# Side-chain changes in a minibinder for a (2Fe-2S)-binding protein

The target is a (2Fe-2S)-binding protein from Bacteroidota.

Target sequence: MPTITFKNKTISCKPGEILRDALHRHKLNVHNGHARILNCRGFGSCGTCAVKILGKVNPHTVKEQIRLSFPPHCQDNGLRLACQVSVTEDIVITKYPGFWGEQVK

Starting binder sequence: DEEEEEELIMIIKQIRIMKRMVRRIMKRMGPNPEGKKIKAFLEAMEDFFDIMLAELEEMMEEQ

This is the structural model for those sequences.
């Protein structure tokens, strides 16, 4: 079973499980601040589930390509929307500050 | 809380910018089938932005 490492916790999930769903099932919230309430619940439209991923995942979805092209996001920042990511291999996740997780170093 | 209010103002401002961008893109889209799917997603984005604005503006007024 693939593993996800986030905030020094490691969880396992079903192959192909959506990253946001797997994290939330283990009570690891991927959203920052007010976005913990104000989010699209995985539809892909709000951009608040953005994270940096170390590891191999699916290519960007069409929804993800569209949403990450709108500010405050920028496609060059190397972020992925956790609600659009299918987990098939071990990965490590980083959440940056900001309502959208947009404050990349 | 002055710092929280400033944060909410900035978030609201960003969402309004995104909403204007979505409207401009939708106006330029043609009626072809692939454009319809993209337009439906952009409409869903705008609908969610409206929900977010309403909630954030309510939070501002409660302060």
């Amino acid at each position: 079973m693939p593993t996800i490492t986030f905030k020094n916790k490691t969880i396992s999930c079903k192959p192909g499980e959506i990253l946001r769903d797997a994290l939330h099932r283990h009570k690891l919230n991927v959203h920052n601040g007010h976005a913990r309430i104000l989010n699209c619940r995985g539809f892909g439209s709000c951009g608040t589930c953005a994270v940096k991923i170390l590891g191999k995942v699916n290519p960007h979805t069409v929804k993800e390509q569209i949403r990450l092209s709108f500010p405050p996001h920028c496609q060059d920042n190397g972020l992925r929307l956790a609600c659009q990511v299918s987990v098939t291999e071990d990965i490590v996740i980083t959440k940056y500050p900001g309502f959208w997780g947009e404050q990349v170093k | 809380d002055e710092e929280e209010e400033e944060e909410l103002i900035m978030i609201i401002k960003q969402i309004r910018i995104m909403k204007r961008m979505v409207r401009r893109i939708m106006k330029r889209m043609g009626p072809n089938p692939e454009g319809k799917k993209i337009k439906a997603f952009l409409e869903a984005m705008e609908d969610f932005f409206d929900i977010m604005l309403a909630e954030l503006e309510e939070m501002m007024e409660e302060q």

Nothing here was measured, and every structure and outcome comes from a computer prediction.

## 1. E4A

Judge the E4A candidate: does binding drop relative to the starting design, our current lead?

No, predicted binding holds steady. In the binder's first helix, E4 hydrogen-bonds to the target's H34, while alanine makes no lasting contact. That bond appears dispensable, but removing it gains nothing, so E4 stays.

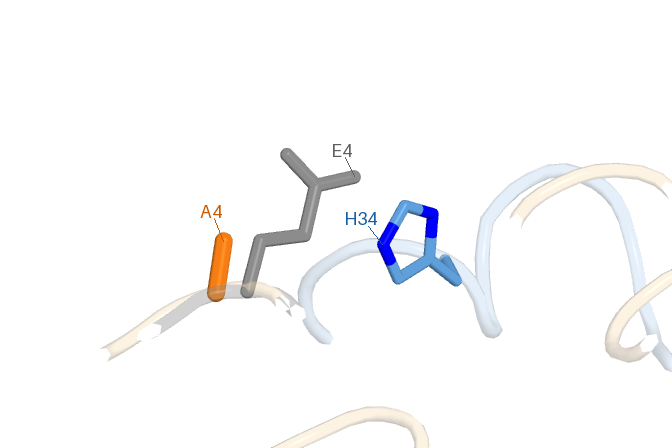
E4A is shown beside target H34, with the old side chain in gray, the new one in orange and the target in blue. These views use one predicted model apiece and draw its polar contacts as dashes; the text counts only contacts that most of the models share.

## 2. L56D

Can I order L56D without worrying about losing binding?

No, predicted binding falls sharply. L56, in the binder's second helix, rests against target L38. With aspartate there, the binder cannot be placed reliably on the target. Putting a charge against a greasy side chain is probably costly, and L56 stays.

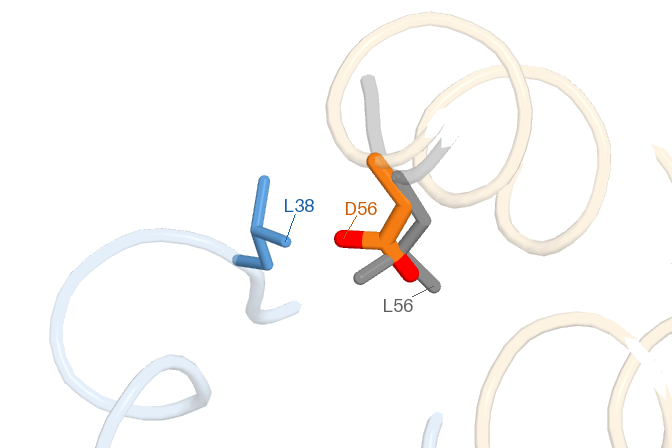
L56D is shown with target L38.

## 3. M18I

Say whether M18I raises binding.

It does, in the prediction. M18, in the first helix, touches target P71 and W100. Isoleucine keeps P71 and trades W100 for F70, while binder F49 gains contact with target C46. The shorter, branched side chain may fit more snugly against the F70 and P71 rings. This candidate becomes the current lead.

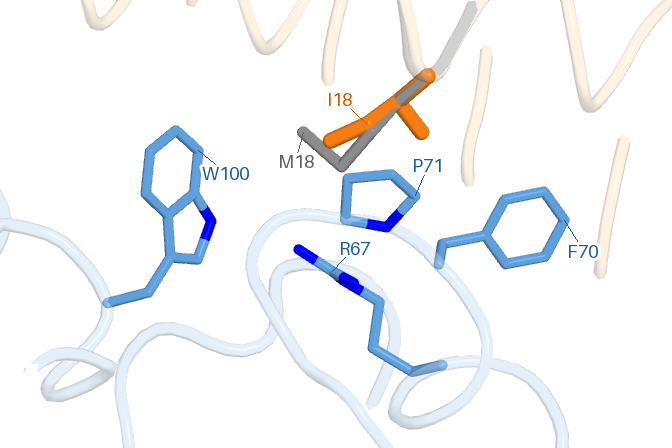
M18I is shown among target R67, F70, P71 and W100.

## 4. A44M and L56Y

True or false: A44M with L56Y would outperform the current lead.

False, it is predicted to underperform. In the second helix, M44 touches target F43 just as alanine does. Y56 keeps target L38 and adds H34 and F99. Binder E4 now also leans on target H34, but binder I11 loses target W100. The extra bulk may shift the binder, though neither change can be blamed alone. Both are dropped.

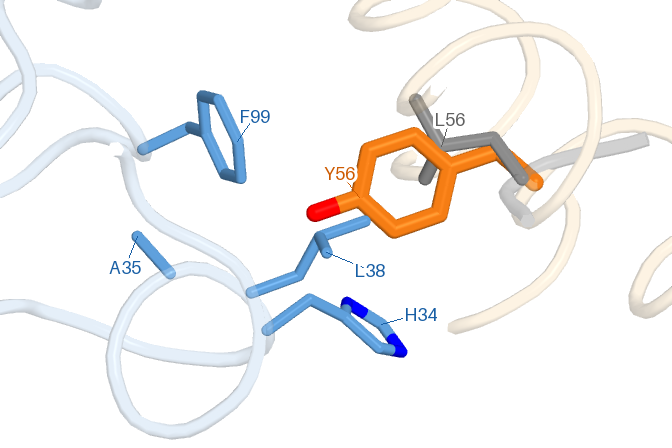
L56Y is shown with target H34, A35, L38 and F99.

## 5. F41L

Should I expect F41L to leave binding intact, or alter it?

Expect it to weaken. Binder F41, in the second helix, spans target F43, G44, S45, K63 and I66. Leucine retains only K63 and I66, and binder I38 also loses target I66. A flat ring seems to cover this loop in a way that leucine cannot, so the change is dropped.

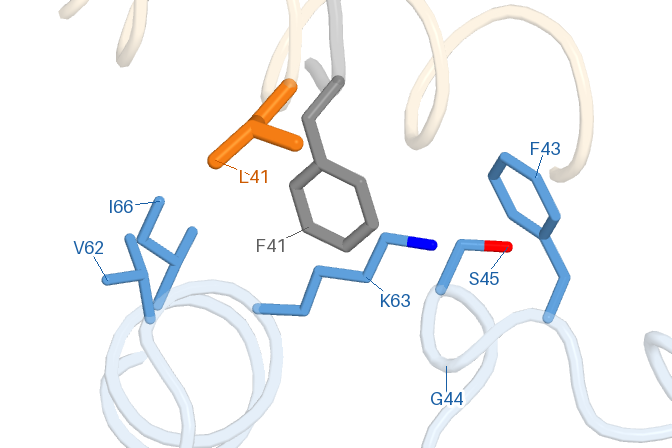
F41L is shown with target F43, G44, S45, V62, K63 and I66.

## 6. Q14T

Judge the Q14T candidate: does binding drop?

No, predicted binding climbs. Q14, in the first helix, touches only target W100, whereas threonine also meets P71 and P72. Its compact shape and methyl group plausibly suit these rings better than a long, flexible amide. The current lead now carries M18I and Q14T.

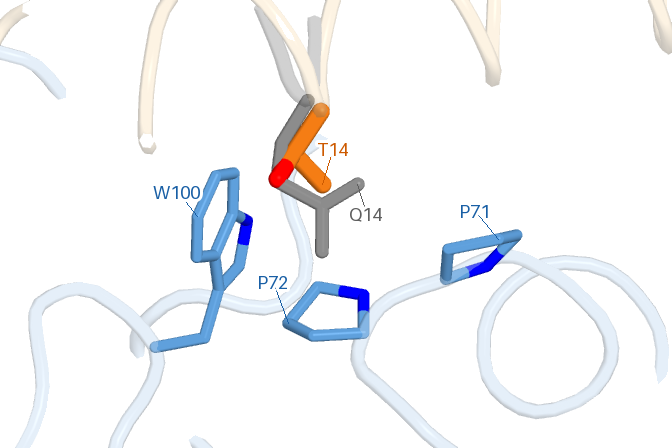
Q14T is shown beside target P71, P72 and W100.

## 7. K39R and D47R

Can I order K39R with D47R without worrying about losing binding?

Yes, binding is expected to hold steady. Neither second-helix position makes sustained contact with the target before or after, which may be why even the charge reversal at 47 goes unnoticed. The current lead stands.

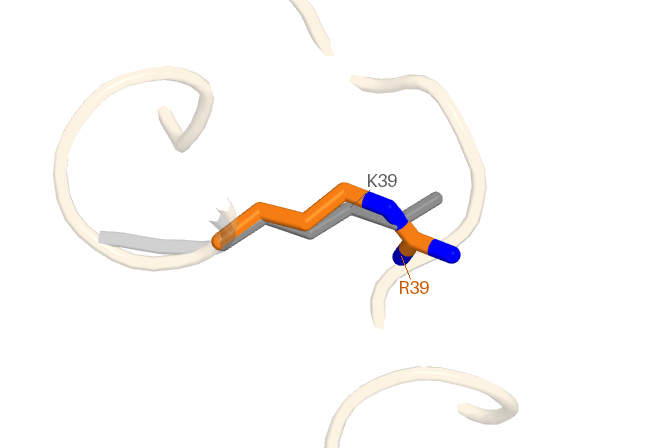
K39R is shown with no target residue near enough to draw.

## 8. M26L and F41H

Say whether M26L with F41H raises binding.

It does, according to the model. Position 26, in the first helix, stays clear of the target. Binder H41 preserves the contacts of phenylalanine and adds a hydrogen bond to the backbone of target G44, while binder L42 gains target I66. A ring that also hydrogen-bonds is the likelier cause, although the changes are not tested separately. Both join the current lead.

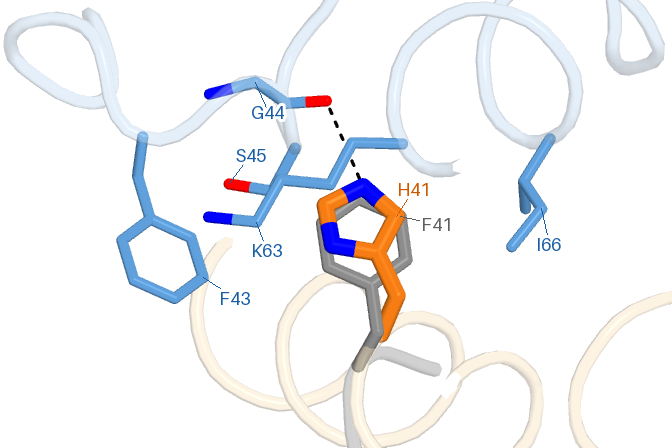
F41H is shown with target F43, G44, S45, K63 and I66.

## 9. R28L

True or false: R28L would outperform the current lead.

False, the two are predicted to tie. At this first-helix position, neither arginine nor leucine keeps in touch with the target, so the added hydrophobic surface has no partner there. R28 stays.

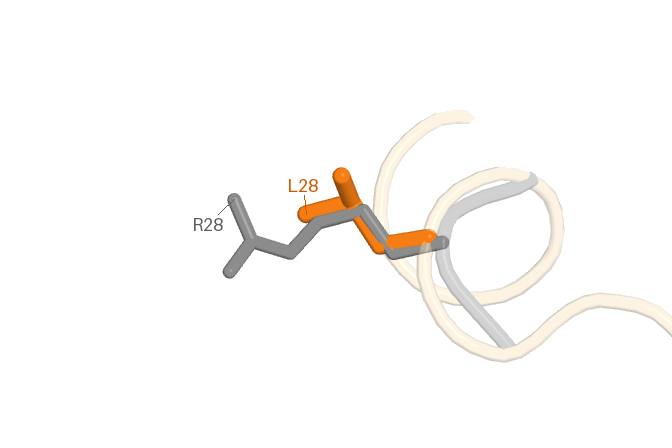
R28L is shown without target residues, as none lies close enough.

## 10. M45K

Should I expect M45K to leave binding intact, or alter it?

Expect a large loss. Binder M45, in the second helix, nestles against target S45, R67 and F70. Lysine hydrogen-bonds to the S45 backbone, but gives up the F70 contact and brings a positive charge near R67. Binder H41 also loses target G44, and binder I38 loses target I66. Repulsion and poorer packing probably outweigh the new bond, so M45 stays.

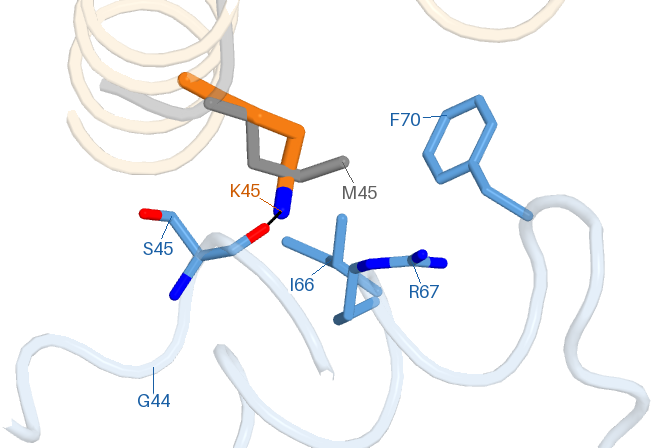
M45K is shown among target G44, S45, I66, R67 and F70.

## 11. H41N

Judge the H41N candidate: does binding drop?

Yes, predicted binding drops. Like leucine earlier, asparagine reaches only target K63 and I66, leaving the F43 to S45 loop and its backbone hydrogen bond behind. Binder L42 loses target I66, and binder A44 loses target F43. Polarity alone seems insufficient without a ring, and H41 stays.

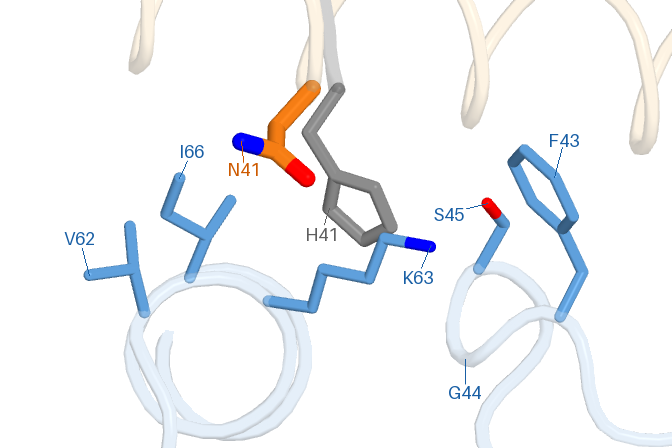
H41N is shown with target F43, G44, S45, V62, K63 and I66.

## 12. F48R

Can I order F48R without worrying about losing binding?

Yes, modelled binding is about level. Binder F48, in the second helix, lies against target N39, C40 and C46. Arginine keeps only C40 and approaches the like-charged target R41, while binder H41 gains a hydrogen bond to the target K63 backbone. These effects may offset each other, and the large ring seems unnecessary here. The current lead stands.

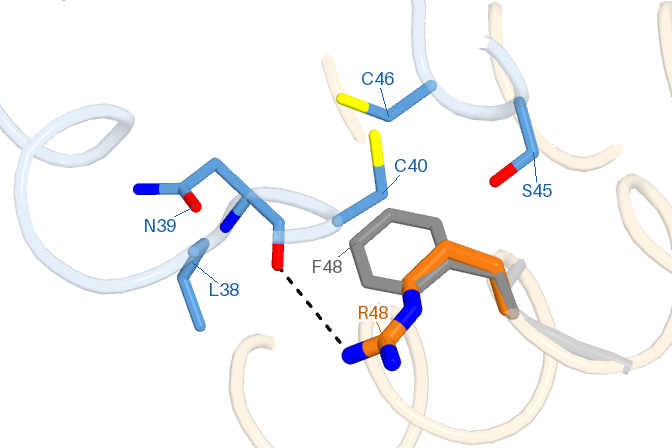
F48R is shown with target L38, N39, C40, S45 and C46.

## 13. D47R and F48D

Say whether D47R with F48D raises binding.

It does, by prediction. Binder R47 has no lasting target contact. D48 gives up the phenylalanine's contacts to sit against target S45 and hydrogen-bond to it. Binder H41 bonds to the target K63 backbone, and binder M52 gains target C46.

A short hydrogen-bond acceptor plausibly suits this loop. Since D47R made no apparent difference alongside K39R, F48D is the likelier contributor, though it is never tested alone. Both enter the current lead.

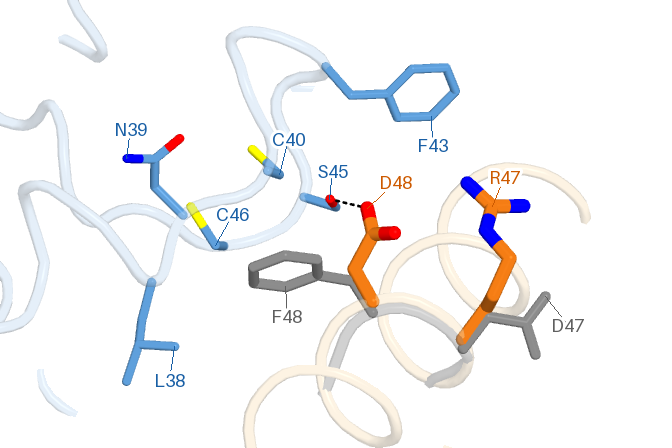
F48D and D47R are shown with target L38, N39, C40, F43, S45 and C46.

## 14. E7D and F49L

True or false: E7D with F49L would outperform the current lead.

False, the model has it underperforming. Position 7, in the first helix, stays off the target. In the second helix, F49 touches target C46 but leucine does not, and binder M52 loses target L38. The smaller side chain may leave a gap, although aspartate's poorer helix-forming tendency could also matter. Neither change is kept.

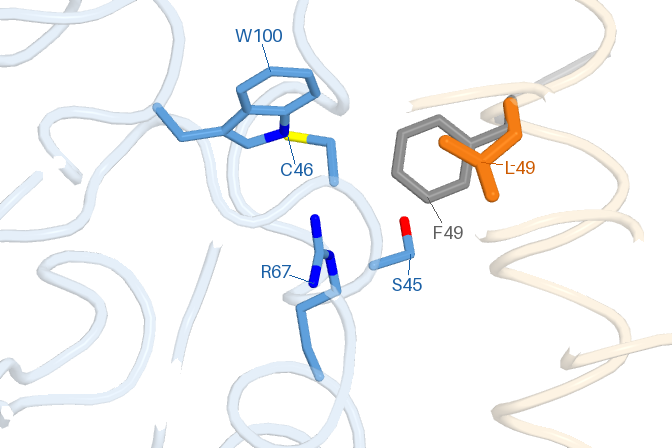
F49L is shown with target S45, C46, R67 and W100.

## 15. K37E and E55G

Should I expect K37E with E55G to leave binding intact, or alter it?

Expect it to stay intact. In the second helix, E37 reaches target V62, which lysine does not, while G55 only grazes the target L38 that glutamate rests on. Binder M59 picks up L38, and binder D48 picks up target C40. The gains may balance the loss, and the current lead stands.

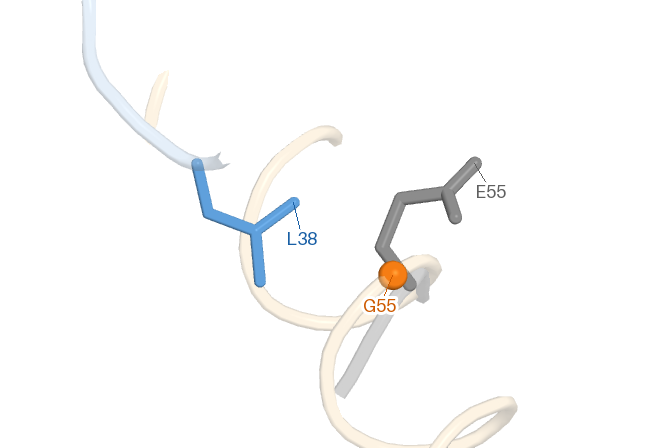
E55G is shown beside target L38.

## 16. M21R

Judge the M21R candidate: does binding drop?

No, computed binding barely moves. At this first-helix position, both side chains lie against target F70 and P71. Arginine's hydrocarbon stem can probably stand in for methionine while its charge stays in water. With nothing gained, M21 stays.

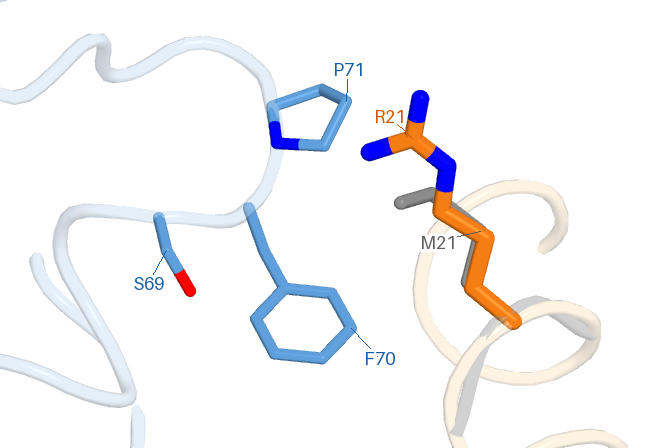
M21R is shown with target S69, F70 and P71.

## 17. E7P and L56Y

Can I order E7P with L56Y without worrying about losing binding?

No, predicted binding drops steeply. Binder P7 makes no lasting target contact. Y56 touches target H34, L38 and F99 and hydrogen-bonds to the H34 and L38 backbones. Despite further new contacts, the first helix loses the E4 bond to target H34, the I11 contact with target W100 and the T14 contact with target P71.

Proline may distort that helix, but tyrosine may share the blame, since both L56Y candidates lose the I11 contact with W100. Neither change is kept.

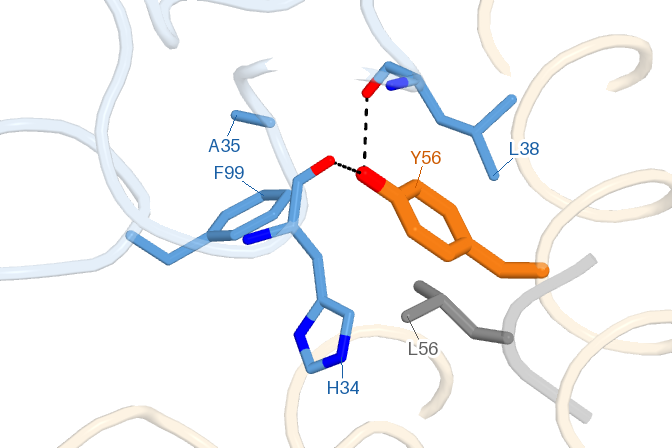
L56Y is shown near target H34, A35, L38 and F99.

## The best design and what the target wants

The best design is candidate 13, carrying Q14T, M18I, M26L, F41H, D47R and F48D. It is predicted to bind far better than the start, with a confidently modelled interface.

Final binder sequence: DEEEEEELIMIIKTIRIIKRMVRRILKRMGPNPEGKKIKAHLEAMERDFDIMLAELEEMMEEQ

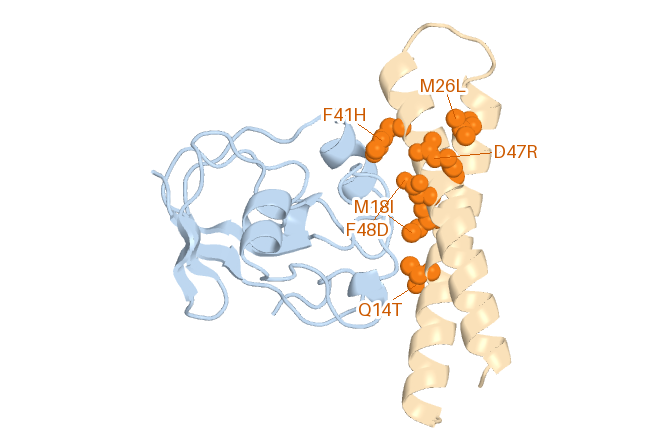
The final complex is shown with the target in pale blue, the binder in pale orange and side chains that differ from the start as orange spheres.

On the binder's first helix, the predictions favor compact, branched T14 and I18 against the ring-rich patch of target F70, P71 and W100. Binder I11, I15, V22 and I25, never varied, also cover this region, and position 21 accepts methionine or arginine.

On the second helix, they favor a ring at 41, apparently best as histidine bonding to the backbones of target G44 and K63. They also favor uncharged M45 beside target R67 and F70, and leucine at 56 against target L38. Evidence from paired changes points to D48 bonding to target S45 and F49 against target C46.

The predictions argue against lysine at 45, aspartate at 56, and leucine or asparagine at 41. Less certainly, they disfavor tyrosine at 56 and proline at 7, in candidates where added contacts come with weaker predicted binding.